# Changing a helical minibinder against a bacterial PRC-barrel protein

The target is a bacterial PRC-barrel domain-containing protein, possibly a single domain of it: MGEHQRDSEWNVAEWHGKMLVDRNGEKIGKLQDVYVDVENDEPQFGTVKEGFIGRHLTFVPLGGISVGPDDLQVAVSKEQVKDAPNIEQHGDELSQADESVLYHHYELNYTPPNTESGRRLARR

The starting binder has 66 residues: NNLTRRERLYYMYRRQIQDYIAFIARYKFDLANSGGMPAVAVRNVRKRLARAQRRLARVRRLFAAL

This is the structural model for those sequences.
């Protein structure tokens, strides 16, 4: 009973450094950053680093997350994550094309926000 | 919010103990209701349970020494 829904900033602070595991508990990777929906500040994706050199990141959806003492269990499979697009880090946002490909890969509805940037996600 | 260091540790360990007890109960429930789970998922719950039990024992020792 120690877990409860908090605003996105508190959840991000508690989630930092935890291992992401898939729906079966298989290790995905250590959480690096959280990307939130820019319109409501709710966490949407976490990132894990792929490879030692370079700045390629793998994005993992956080919907349906279950928080454990040492890990965060996501609702997607490790296989889905392995097949996800590798996205190079360029600041705090993704291109709209990268966002579109990412949402499509995970079968999520993508609606670009009504802003001048046209971005849905921002790094927190 | 002007708690002493000892008081902060007391509440921190107390909270951690409560959390680990809840995690252990959840994992034991999952194992008791593991019909239909893939073998890898069952193994991973067992690993998480064993780790939580070890962590609980450690935190209880720290709390008792406070």

The site centers on two target loops, Asn24 to Glu26 and Gly68 to Asp71, with Val21 and Gln73 on strands alongside. The binder's first helix rests Tyr20 and Phe23 against target Pro69. Its second helix meets the Asn24 loop with Val40, Ala41 and Asn44, and offers arginines to the target's acidic Asp70 and Asp71.

All structures and binding outcomes here are computational estimates, and none has been measured. Each design is built from, and compared with, the best one so far, called the reference.

## Glutamine in place of Arg48

Glutamine in place of Arg48, on the binder's second helix, is predicted to diminish binding. The arginine forms a salt bridge with target Asp71 and a hydrogen bond with Gln73, while the new design cannot be placed reliably on the target. Glutamine can still hydrogen-bond, so the missing charge or shorter reach is a likely cause. Arg48 stays.

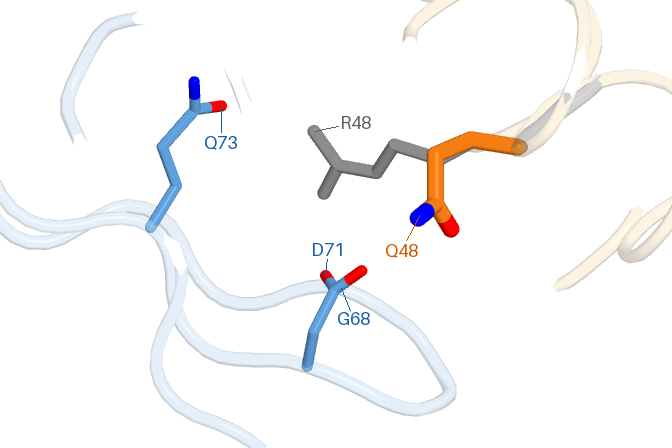
Glutamine in place of Arg48, overlaid on the reference pose, with the old side chain gray, the new one orange, and target Gly68, Asp71 and Gln73 blue. In every panel, a dashed line is a polar contact in that particular model; the text goes by what most predictions agree on, which may be fewer bonds.

## Tryptophan in place of Phe23, lysine in place of Ala39

With tryptophan in place of Phe23 and lysine in place of Ala39, the design outperforms the reference in silico. The larger ring keeps phenylalanine's contacts with target Gly68 and Pro69 and extends to Val67. Position 39 has no lasting target contact either way.

The binder also shifts. Its Tyr20 gains a hydrogen bond to target Asp70, Arg55 settles against that aspartate, and Arg51 pairs with Asp71, while Arg26 loses its hydrogen bonds to target Ser66 and the Val67 backbone. The credit cannot be divided, and both changes enter the reference.

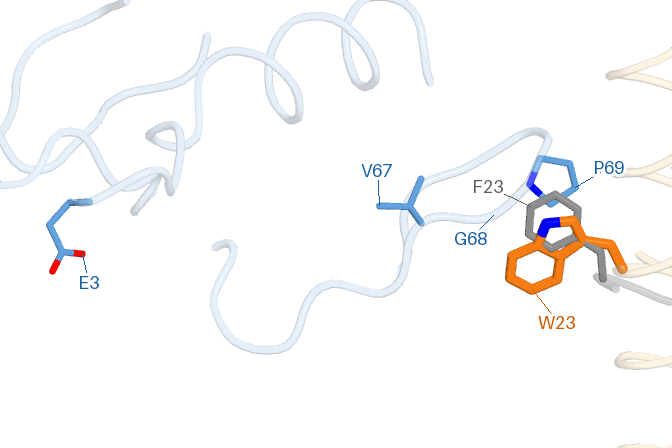
Tryptophan in place of Phe23, with target Glu3, Val67, Gly68 and Pro69.

## Aspartate in place of Tyr27, alanine in place of Arg51

The calculation strongly disfavors aspartate in place of Tyr27 together with alanine in place of Arg51. Tyr27, on the first helix, only grazes target Pro69, but Arg51, on the second, forms salt bridges with Asp70 and Asp71. No dependable complex emerges without them. Removing a positive charge and adding a negative one probably suits this acidic loop poorly, and neither change is kept.

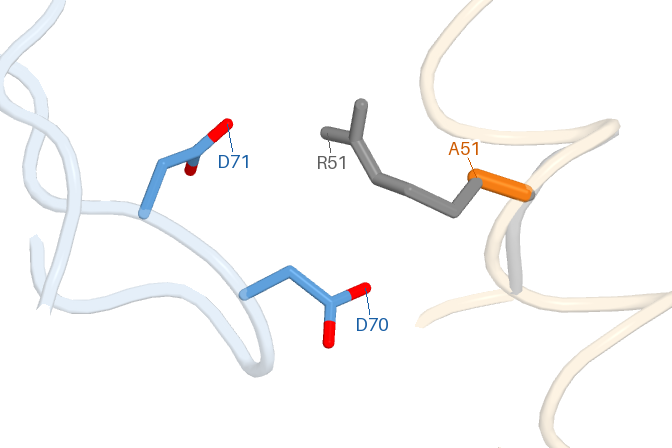
Alanine in place of Arg51, overlaid on the reference pose beside target Asp70 and Asp71.

## Aspartate in place of Asn44, asparagine in place of Arg55

Aspartate in place of Asn44 plus asparagine in place of Arg55 is predicted to impair binding severely. Asn44 lies against target Gly25 and hydrogen-bonds to Glu26 and the Asn24 backbone, while Arg55 pairs with Asp70. The new design's position is uncertain. Aspartate lacks asparagine's hydrogen-bond donor and may repel Glu26, and asparagine cannot form a salt bridge, so either change could be responsible. Both are dropped.

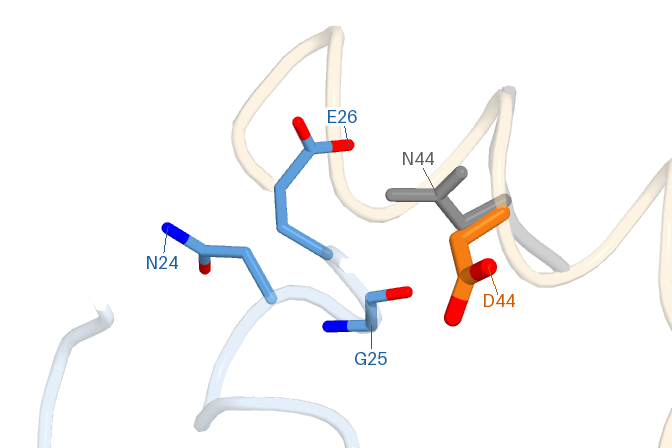
Aspartate in place of Asn44, overlaid on the reference pose near target Asn24, Gly25 and Glu26.

## Leucine in place of Val45

Leucine in place of Val45 leaves predicted binding about the same. Although this position adjoins Asn44 on the second helix, neither side chain steadily touches the target, which may be why the extra bulk matters little. The reference keeps valine.

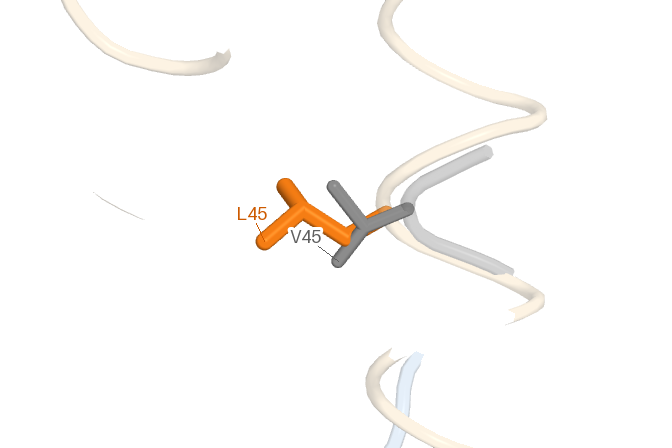
Leucine in place of Val45, with no target residue near enough to draw.

## Tyrosine in place of Trp23

Tyrosine in place of Trp23 is predicted to boost binding. The smaller ring still covers target Gly68 and Pro69 but gives up Val67, whose backbone regains a hydrogen bond from binder Arg26. Meanwhile, Tyr20 loses its hydrogen bond to target Asp70, Arg55 its close packing there, and Arg51 its salt bridge to Asp71. This exchange does not clearly explain the gain. Tyr23 joins the reference.

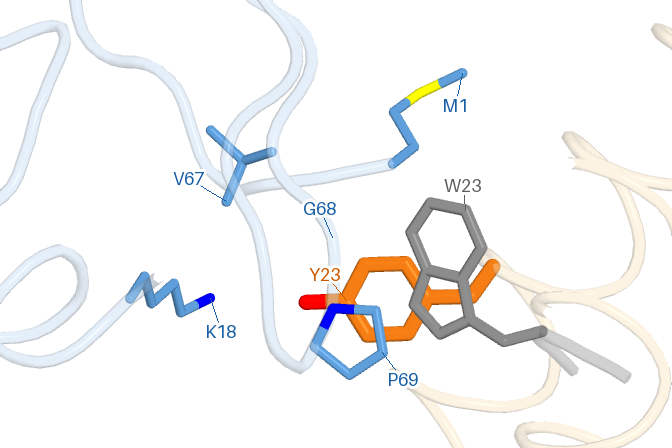
Tyrosine in place of Trp23, with target residues including Val67, Gly68 and Pro69.

## Asparagine in place of Arg26, tyrosine in place of Arg51

A design with asparagine in place of Arg26 and tyrosine in place of Arg51 is far less likely to bind, by the model. In the reference, binder Arg26 hydrogen-bonds to target Ser66 and the Val67 backbone, and Arg51 pairs with Asp70. With both replaced, the binder finds no convincing placement, plausibly for lack of their reach and charge. The arginines remain.

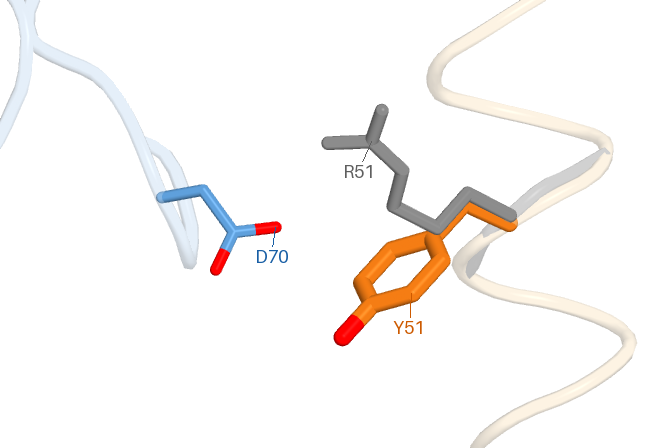
Tyrosine in place of Arg51, overlaid on the reference pose next to target Asp70.

## Lysine in place of Met12, alanine in place of Lys39

Lysine in place of Met12, combined with alanine in place of Lys39, performs much like the reference in silico. Neither position 12 on the first helix nor 39 on the second holds a target contact, before or after. This hints that Lys39 is dispensable, though the changes could offset each other. The reference is unchanged.

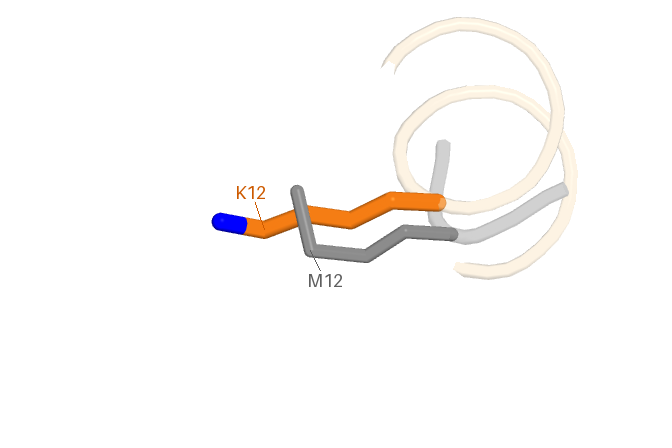
Lysine in place of Met12, with no target residue close enough to show.

## Alanine in place of Tyr27, leucine in place of Val45

The pairing of alanine in place of Tyr27 with leucine in place of Val45 is favored by the calculation. Tyr27 only brushes target Gly68 and Pro69, and neither new residue engages the target consistently. Elsewhere, binder Tyr20 now leans on target Asp70 and hydrogen-bonds to it, and Arg51 recovers its salt bridge to Asp71. Tyr23 lets go of Gly68, and Arg26 of the Val67 backbone.

The benefit looks indirect, perhaps a better seating against the aspartates. Leucine alone makes little difference on an earlier reference, but alanine is never tested alone. Both are carried forward.

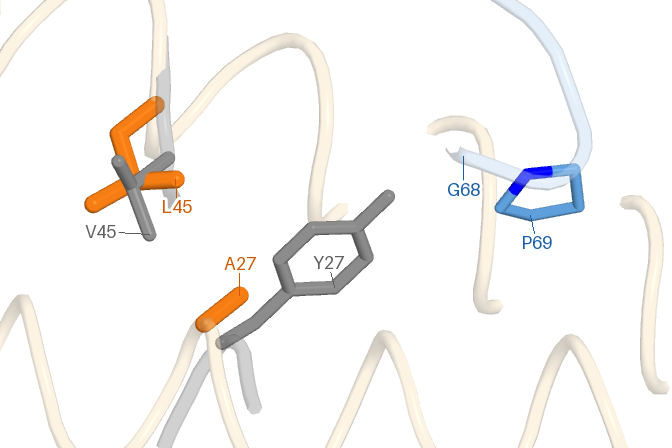
Alanine in place of Tyr27 and leucine in place of Val45, with target Gly68 and Pro69.

## Serine in place of Arg48, histidine in place of Arg55

With serine in place of Arg48 and histidine in place of Arg55, the design underperforms badly in silico. Arg48 links to target Asp71 and Gln73, and Arg55 to Asp70, whereas the new design has no trustworthy bound arrangement. Serine is very short and histidine mostly neutral, so lost salt bridges are a reasonable explanation. Both changes are discarded.

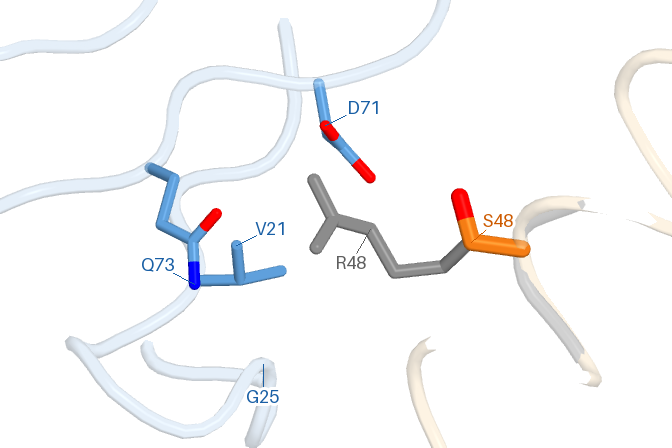
Serine in place of Arg48, overlaid on the reference pose with target Val21, Gly25, Asp71 and Gln73.

## Phenylalanine in place of Tyr20

Phenylalanine in place of Tyr20 is predicted to diminish binding sharply. The ring still rests on target Pro69, but its packing and hydrogen bond with Asp70 disappear, as does the salt bridge from binder Arg51 to Asp71. Only a hydroxyl has been removed, suggesting that this group helps align the binder with the acidic loop. Tyr20 stays.

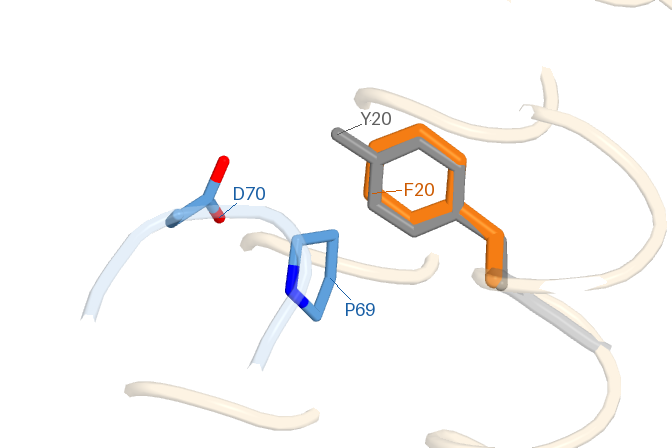
Phenylalanine in place of Tyr20 near target Pro69 and Asp70, with the old binder overlaid on the new pose.

## Leucine in place of Tyr20, histidine in place of Arg48

Leucine in place of Tyr20 alongside histidine in place of Arg48 is heavily disfavored by the calculation. The original residues hold target Pro69 and Asp70, and Asp71 and Gln73, respectively, and the model cannot settle on a pose once they are gone. Leucine lacks the ring and hydroxyl, and histidine lacks arginine's length and dependable charge, in keeping with the earlier losses at both positions. Neither is retained.

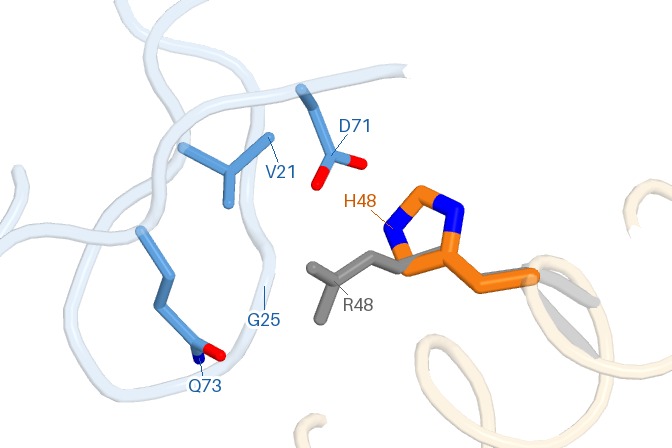
Histidine in place of Arg48, overlaid on the reference pose with target Val21, Gly25, Asp71 and Gln73.

## Proline in place of Arg43

Proline in place of Arg43 makes the design much less likely to bind, by the model. The arginine's salt bridge to target Glu26 vanishes, and proline offers no stable contact in return. Binder Val40 also leaves Glu26, while Pro38 comes against target Asn24. Proline lacks a backbone hydrogen-bond donor, so it may distort the second helix as well as removing a charge. Arg43 is kept.

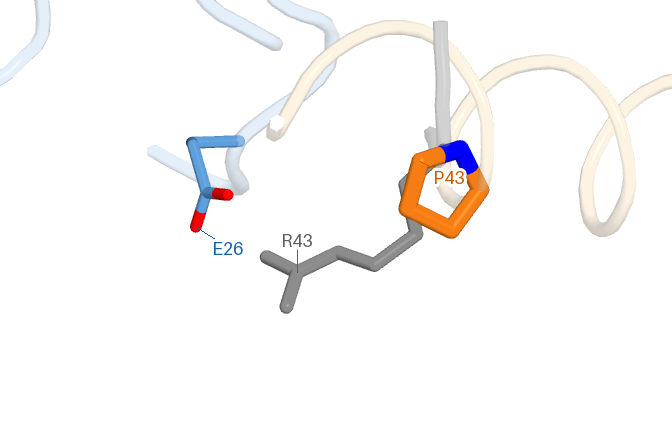
Proline in place of Arg43, with target Glu26.

## Tyrosine in place of Arg51

On its own, tyrosine in place of Arg51 is predicted to impair binding greatly. The arginine bridges target Asp70 and Asp71, and with tyrosine the binding geometry is unresolved. A neutral ring apparently cannot stand in for a flexible positive charge here, even with binder Arg26 intact. The reference holds.

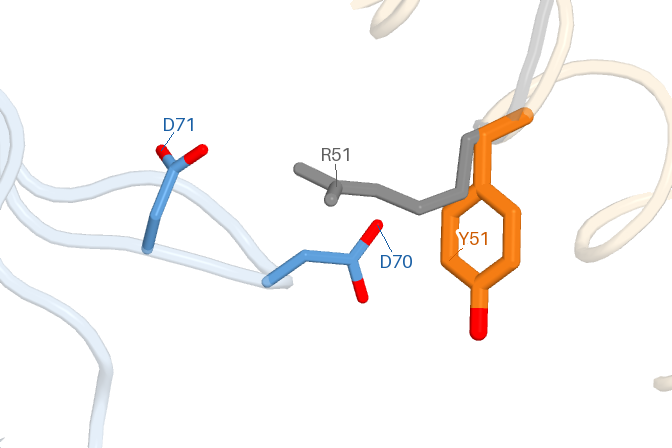
Tyrosine in place of Arg51, overlaid on the reference pose beside target Asp70 and Asp71.

## Histidine in place of Arg55

Histidine in place of Arg55 roughly matches the reference in silico. A hydrogen bond to target Asp70 replaces the arginine's salt bridge and packing, and seems sufficient even though binder Arg51 also loses its bridge to Asp70. This points to serine at position 48 as the main liability when the two are combined on this same reference. With no clear gain, Arg55 remains.

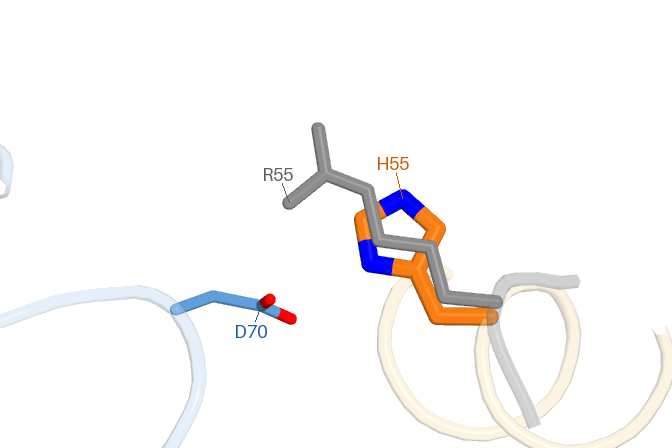
Histidine in place of Arg55, with target Asp70.

## Tryptophan in place of Tyr23

Tryptophan in place of Tyr23 is predicted to improve binding, and it enters the reference. Both rings lie against target Pro69, so the contacts do not explain the gain. The opposite change is favored when Tyr27 and Val45 are present, which suggests that the preferred ring depends on the rest of the binder.

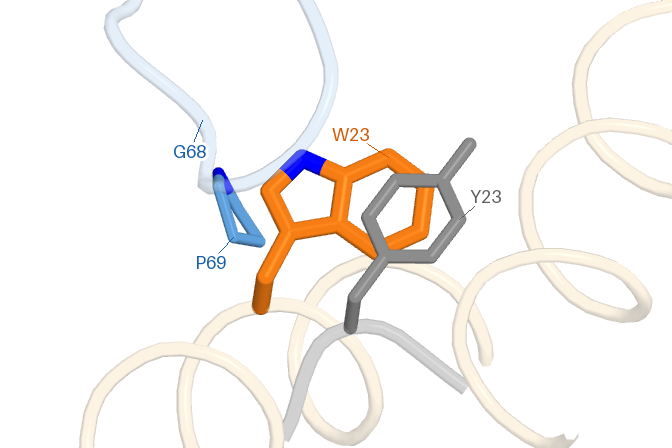
Tryptophan in place of Tyr23, with target Gly68 and Pro69.

## What the target wants from a binder

The best design has tryptophan in place of Phe23, alanine in place of Tyr27, lysine in place of Ala39 and leucine in place of Val45. It far outperforms the starting binder in silico, and its interface is confidently predicted.

Its sequence is: NNLTRRERLYYMYRRQIQDYIAWIARAKFDLANSGGMPKVAVRNLRKRLARAQRRLARVRRLFAAL

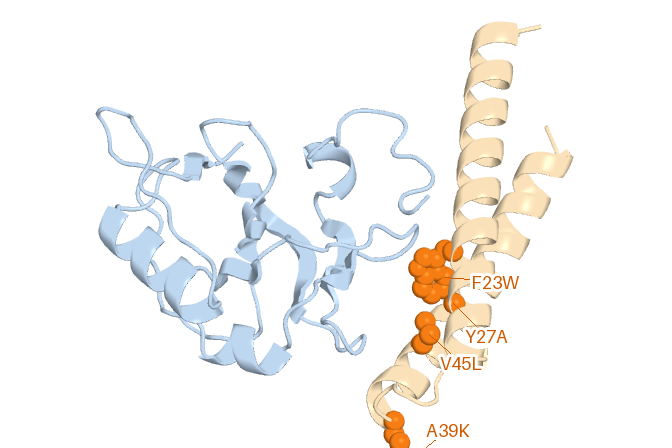
The whole final complex, with the target pale blue, the binder pale orange and the side chains that differ from the start as orange spheres.

On the binder's first helix, the predictions favor aromatic rings against target Pro69. Position 20 calls for tyrosine, whose hydroxyl reaches Asp70, while position 23 takes tryptophan or tyrosine depending on context. Alanine at 27 with leucine at 45 appears to help indirectly.

On the second helix, they favor long, positive side chains facing the target's acids: Arg48 for Asp71 and nearby Gln73, and Arg51 near Asp70 and Asp71, although its salt bridges are not among the final model's steady contacts. Position 55 accepts arginine or histidine opposite Asp70. At the other loop, the binder's compact Val40 and Ala41 sit against target Asn24, and Asn44 hydrogen-bonds to that residue's backbone and to Glu26.

The predictions argue against removing the Tyr20 hydroxyl, neutralizing position 48 or 51, or putting proline at 43. Adding aspartate near this acidic site also looks unfavorable, though that evidence comes only from paired changes.